The target is precorrin-2 dehydrogenase from a Rhodospirillaceae bacterium.

Target sequence: MLPIQLDTARLSFAVVGRGSAAIRKIKTLRDAGAENLTVFTDEPDPSLEDAAGDNLVNHRPGDAELAAVHLVVSASLEPEEEVALAERCRALRMLVNIEDRPPFCDVHLPAVLRRGDLTLTISTNGCAPGLAGLLRRHLERMLGPEWEGRIDEVAEVRAG

Starting minibinder: GLLIIINLNVGDDDDESEKQREKKFKLMKEIMKKVLTAMLEVFIEEGMSPEAIEKVKMMLKMLN

All structures and outcomes here are model predictions, and none is an experimental result.

## Mutant 1

What happens when the starting binder takes I4F and M39P?

The pair is expected to reduce affinity sharply. Binder I4, on the strand, originally packs against target I122 and L135, and M39, in the first helix, also meets L135. The mutant has no reliable pose to inspect, but proline may disrupt the helix and phenylalanine may crowd this hydrophobic patch.

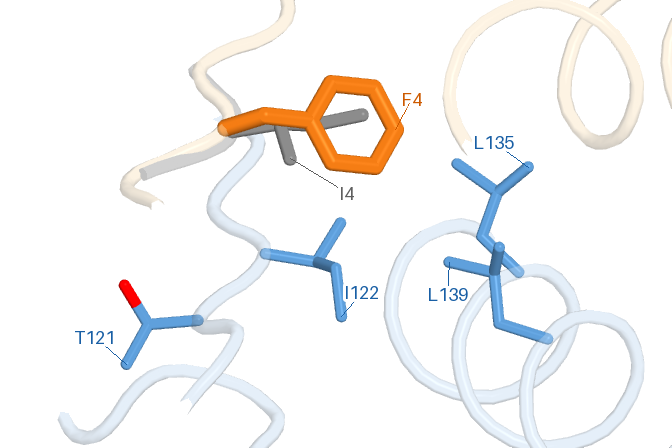
I4F near target I122 and L135, with the old side chain gray, the new one orange and target residues blue. Each close-up shows one of several predicted models, with close polar atoms joined by dashes; the text counts only contacts that most of the models share.

## Mutant 2

How do V35G, M39Q and E45L fare in the binder's first helix?

They are far inferior by the score. In the starting design, V35 and M39 cover target L139 and L135, while E45 hydrogen-bonds to target H138. Glycine removes a hydrophobic side chain and leucine cannot make that bond. Either could matter, though the model cannot place this mutant with confidence.

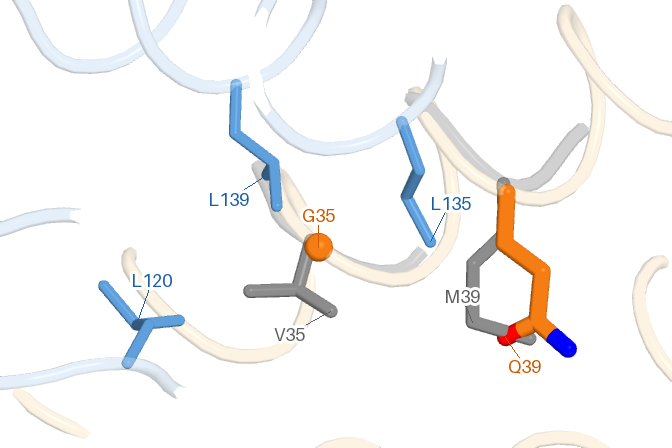
V35G and M39Q beside target L120, L135 and L139.

## Mutant 3

What comes of combining N7F, G11S and E41K?

Affinity is expected to fall. Phenylalanine cannot keep the side-chain hydrogen bond from binder N7 to target Q5. Binder G11 only grazes target A155, and E41 rests on target M142. With no dependable pose, the loss cannot be traced to one mutation.

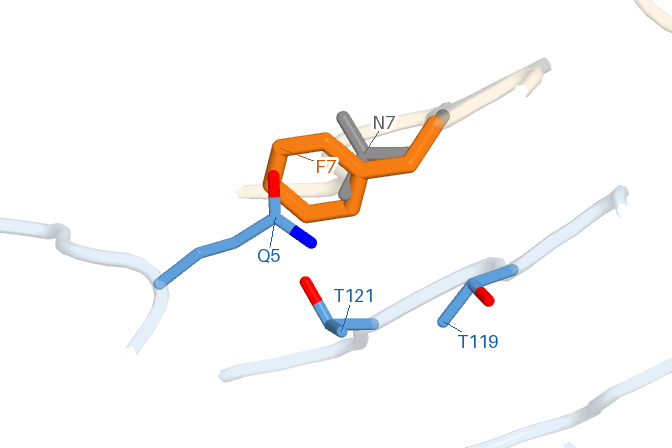
N7F with target Q5, T119 and T121.

## Mutant 4

Do L3F and L27M make a difference?

By the score, the mutant is about level with the starting design, which remains the running best. Binder F3 keeps the backbone hydrogen bond to target S123 and adds packing on N125. Binder M27 still meets target I151 and V154 but trades W147 for R150. A flexible hydrophobic side chain seems an adequate substitute here.

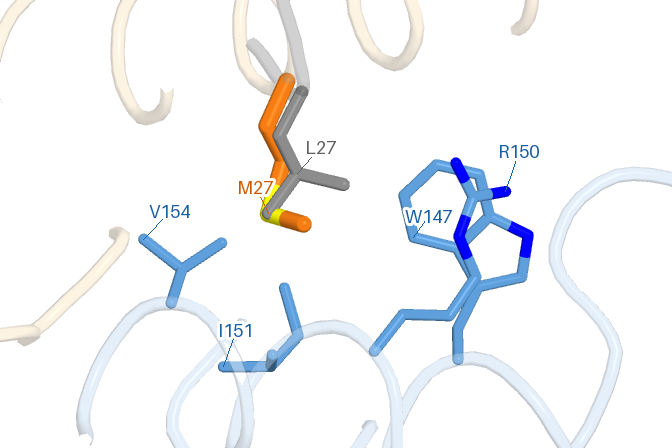
L27M among target W147, R150, I151 and V154.

## Mutant 5

What about A38P, E41K and E46R?

This mutant is inferior by the score, and its pose is uncertain. Binder A38 normally sits against target L139 and M142, with E41 on M142 and E46 on L134. Proline lacks the backbone NH needed for helical hydrogen bonding, so it is a plausible cause, although two charge reversals accompany it.

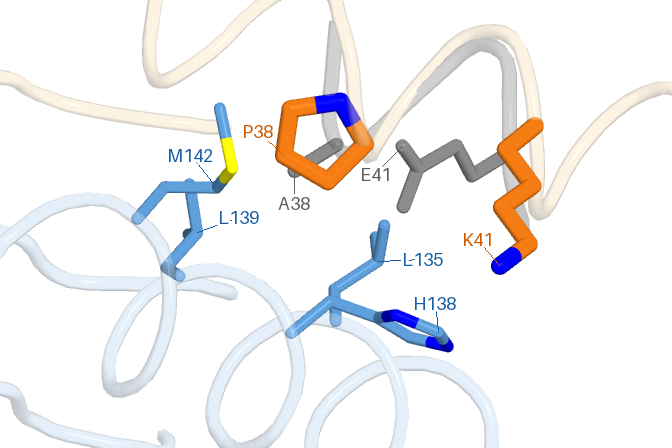
A38P and E41K facing target H138, L139 and M142.

## Mutant 6

How does the binder respond to I6W, L8F and D13E?

The three are expected to reduce affinity. On the binder strand, I6 packs against target L120, and L8 against L118 and I151. Aromatic rings may be too bulky for these spaces, but no trustworthy pose emerges to confirm it. D13E retains the negative charge that the binder's loop holds near target E156.

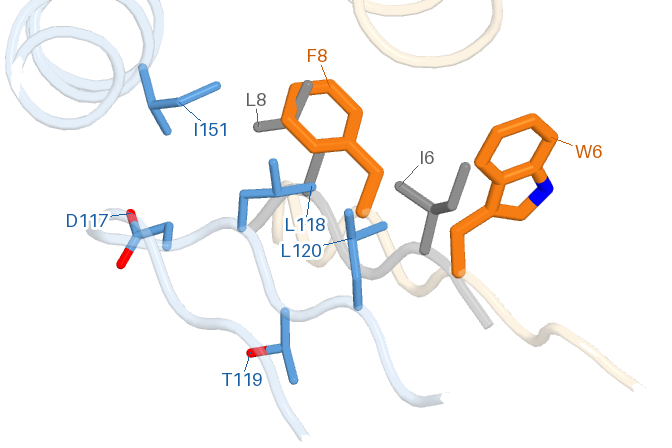
L8F and I6W near target L118, L120 and I151.

## Mutant 7

Where do L8A, N9T and E30R lead?

They lead to lower predicted affinity. Alanine shortens the side chain that covers target L118 and I151, while binder N9 bonds to target D117 through its backbone. Binder E30 lies on target W147 and forms a salt bridge with R150, which arginine would be likely to repel. These explanations are tentative, since the mutant's placement is unresolved.

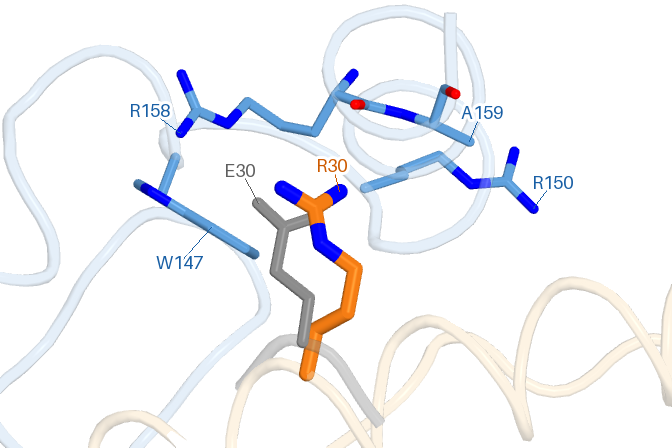
E30R with target W147 and R150.

## Mutant 8

What is the effect of I5M with N9R?

Expected affinity is essentially unchanged, and neither mutation is kept. Binder M5 loses isoleucine's packing on target P3, while R9 gains packing on target D117. Both preserve their backbone hydrogen bonds, to target T121 and D117 respectively, suggesting that strand pairing matters more here than these side chains.

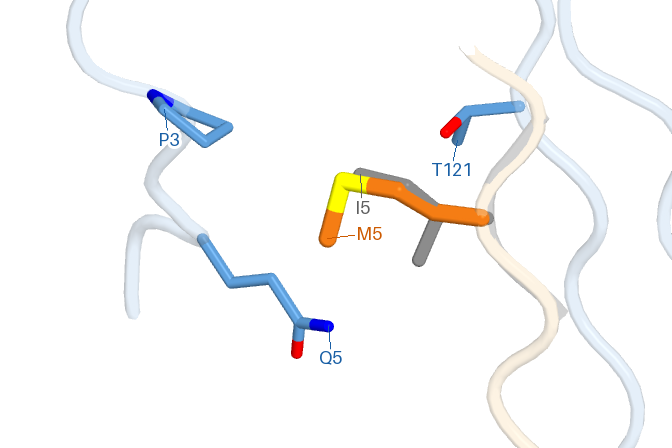
I5M beside target P3, Q5 and T121.

## Mutant 9

How do L27W, E30I and A38V compare with the running best?

They are inferior by the score and yield no convincing pose. Tryptophan may overfill the space binder L27 occupies among target W147, I151 and V154. Isoleucine gives up the salt bridge to target R150, and branched valine may crowd target L139 and M142.

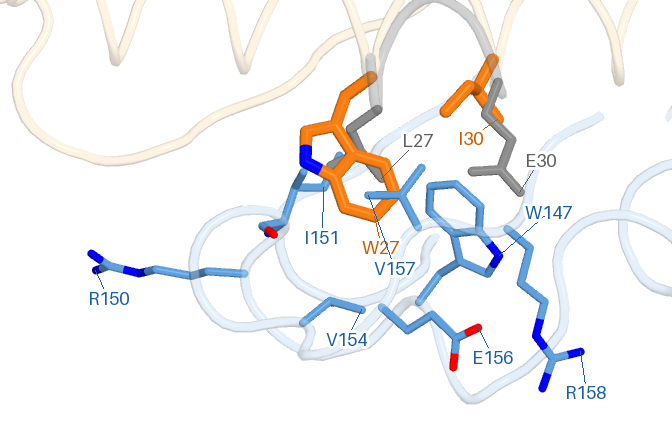
L27W and E30I near target W147, R150, I151 and V154.

## Mutant 10

What follows from N7L, I31F and E41D?

A drop in affinity is expected. Leucine cannot hydrogen-bond to target Q5 as binder N7 does. Phenylalanine enlarges binder I31, which fits against target L118 and W147, and aspartate shortens the side chain lying on target M142. The pose is too uncertain to separate these effects.

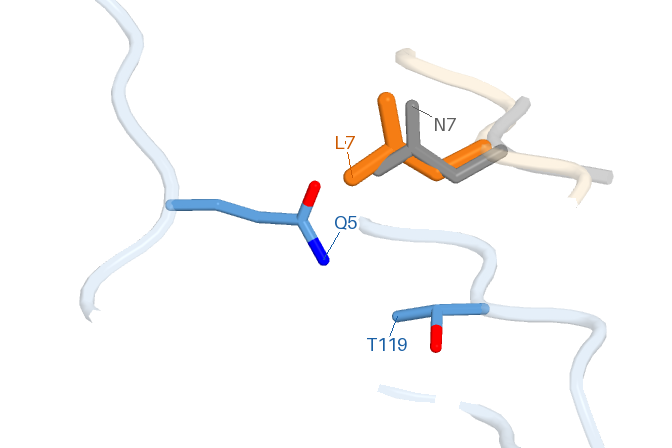
N7L next to target Q5 and T119.

## Mutant 11

What do Q20F and K55R do?

They are expected to enhance affinity, and this mutant becomes the running best. In the binder's first helix, Q20 hydrogen-bonds to the backbone of target V154; F20 instead packs across V154, V157 and R158. Covering this largely hydrophobic surface probably explains the gain, even though binder K24 leaves V154. Position 55, in the second helix, has no lasting target contact either way, but its effect is not tested alone.

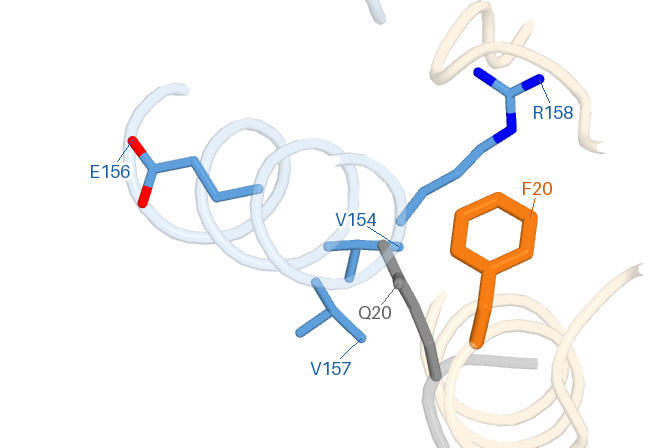
Q20F against target V154, V157 and R158.

## Mutant 12

How does the new running best take K19E and A38E?

The result is far inferior by the score. Binder position 19 still touches target V157. Binder E38 gains a hydrogen bond to target H138, but puts a larger, charged group against hydrophobic L139 and M142. Binder T37 and E41 lose target M142, and binder L2 loses L135, suggesting that the glutamate disturbs the helix's seating.

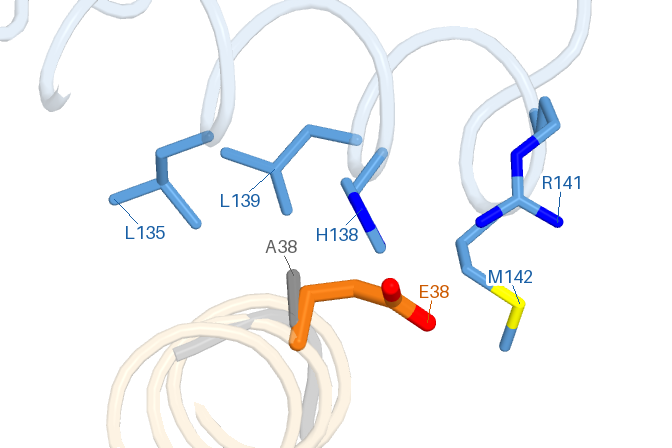
A38E among target H138, L139 and M142.

## Mutant 13

What changes with N7Y and A38G?

The mutant is superior by the score, so both mutations are carried forward. Binder Y7 keeps the backbone bond to target T119 and packs on Q5, T119 and T121. Binder G38 only brushes the target helix, and nearby packing shifts: binder E41 moves from target M142 to H138, and V35 leaves L139.

Tyrosine's broad ring and polar tip may suit its polar neighbors, while glycine may relieve crowding. Neither is isolated, and the earlier N7F and N7L came with different mutations.

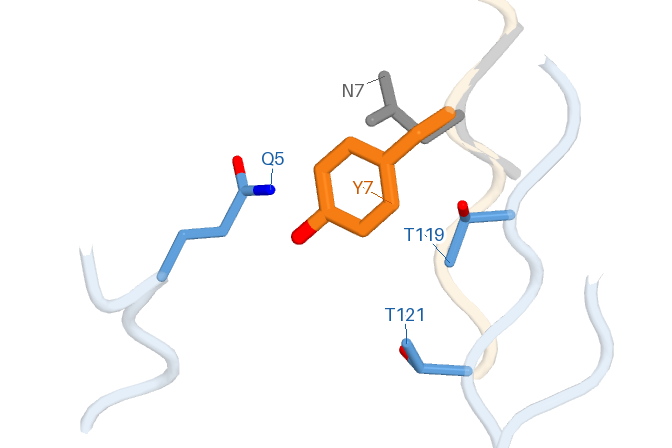
N7Y over target Q5, T119 and T121.

## Mutant 14

What results from L2N and D12R?

Predicted affinity falls steeply. Binder L2 lightly touches target I122 and L135, among others, whereas N2 grazes C127 and A128. The strand slips by two residues: binder I5 pairs with target S123 instead of T121, and Y7 pairs with T121. Binder R12 also loses aspartate's faint contact with target R158. Loss of a hydrophobic anchor, charge repulsion or both may be responsible.

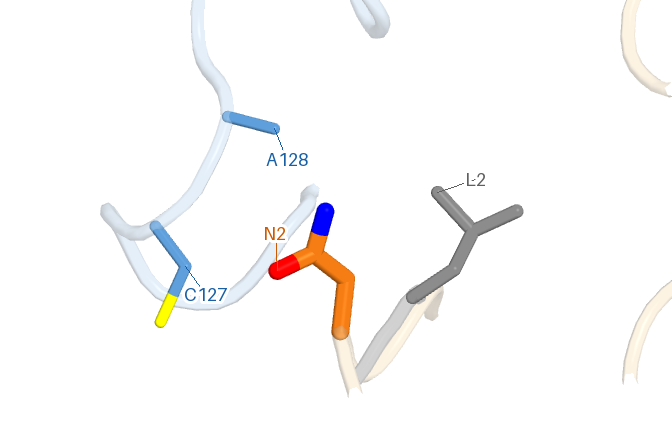
L2N near target C127 and A128, with the old binder laid onto the new pose.

## Mutant 15

How do N9H, V10A and F20Y turn out?

Together they are expected to reduce affinity greatly. Binder H9 retains the backbone bond to target D117, but A10 scarcely reaches target V154 and A155, which valine covers. Binder Y20 packs on target V154 and V157, where F20 in the running best meets V154 and R158. Thinner packing around this target helix is a likely cause.

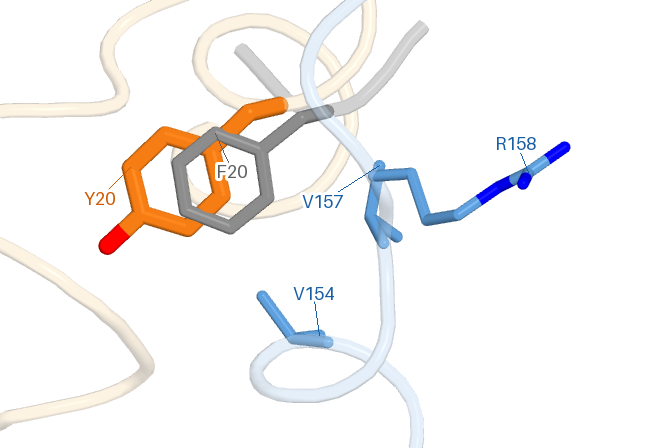
F20Y with target V154, V157 and R158.

## Mutant 16

What happens with L3Q, E16A and M39T?

This combination is superior by the score and becomes the running best. Binder Q3 keeps the backbone bond to target S123, and T39 still packs on L135. In the binder's loop, E16 has no steady contact, but A16 packs on target R158. That arginine also gains a salt bridge with binder D12 and a hydrogen bond to the backbone of binder D14. Alanine may let the loop settle around it, though the three mutations share the credit.

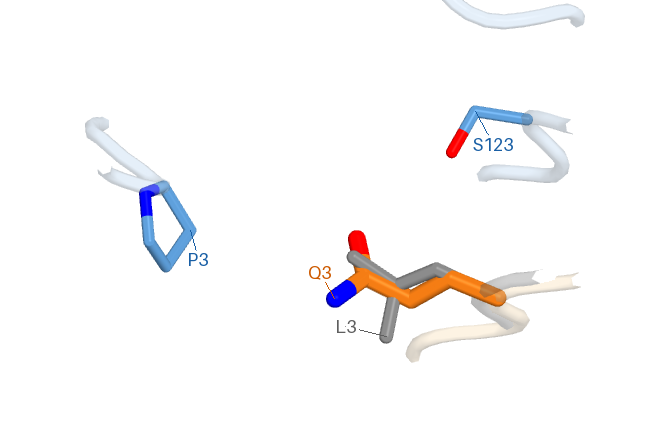
L3Q beside target P3 and S123.

## Mutant 17

Do K19M and E46A alter the picture?

Little change in affinity is expected, and the running best stands. Binder M19 packs on target V157 as lysine does, presumably because both offer a long nonpolar stretch. Binder A46 loses glutamate's contact with target L134, which appears dispensable in this pairing.

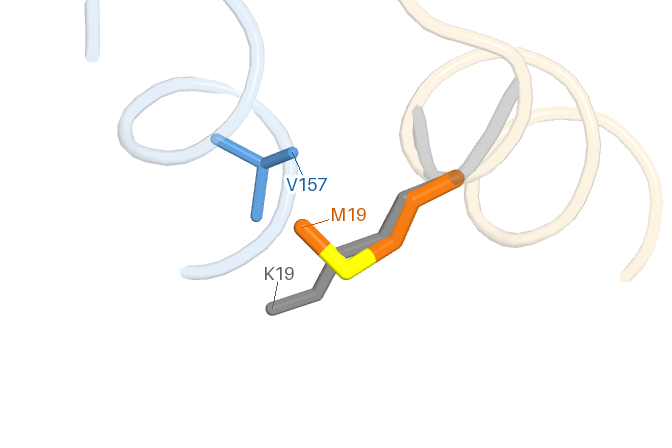
K19M next to target V157.

## The final design

Mutant 16 is the best overall, far superior to the start by the score and with a confidently predicted interface. It carries L3Q, N7Y, E16A, Q20F, A38G, M39T and K55R.

Final sequence: GLQIIIYLNVGDDDDASEKFREKKFKLMKEIMKKVLTGTLEVFIEEGMSPEAIERVKMMLKMLN

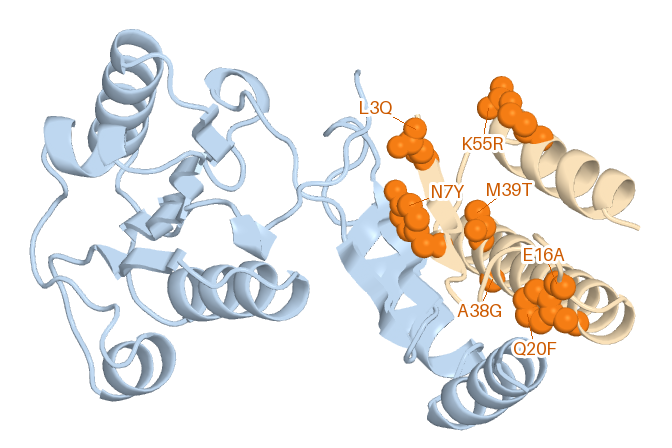
The final complex, with the target pale blue, the binder pale orange and side chains that differ from the start as orange spheres.

What does this target want from a binder?

The predictions favor a strand whose positions 3, 5, 7 and 9 pair through the backbone with target S123, T121, T119 and D117. Side chains can vary at 3, 5 and 9, and the best design has tyrosine at 7. Aliphatic residues at binder positions 2, 4, 6 and 8 cover target L135, I122, L120 and L118.

Around target V154 to R158, the predictions favor binder V10 and F20, with a small residue at 16 and aspartate at 12 to meet the arginine. Along the binder's helix, they favor medium hydrophobic side chains at 27, 31 and 35, glutamate at 30 opposite target R150, and a very small residue at 38.

Judging from mutations made in combination, the changes to avoid are proline in that helix, large rings at 4, 6, 8, 27 or 31, bulk or charge at 38, shrinking 8, 10 or 35, and positive charge facing target R150 or R158.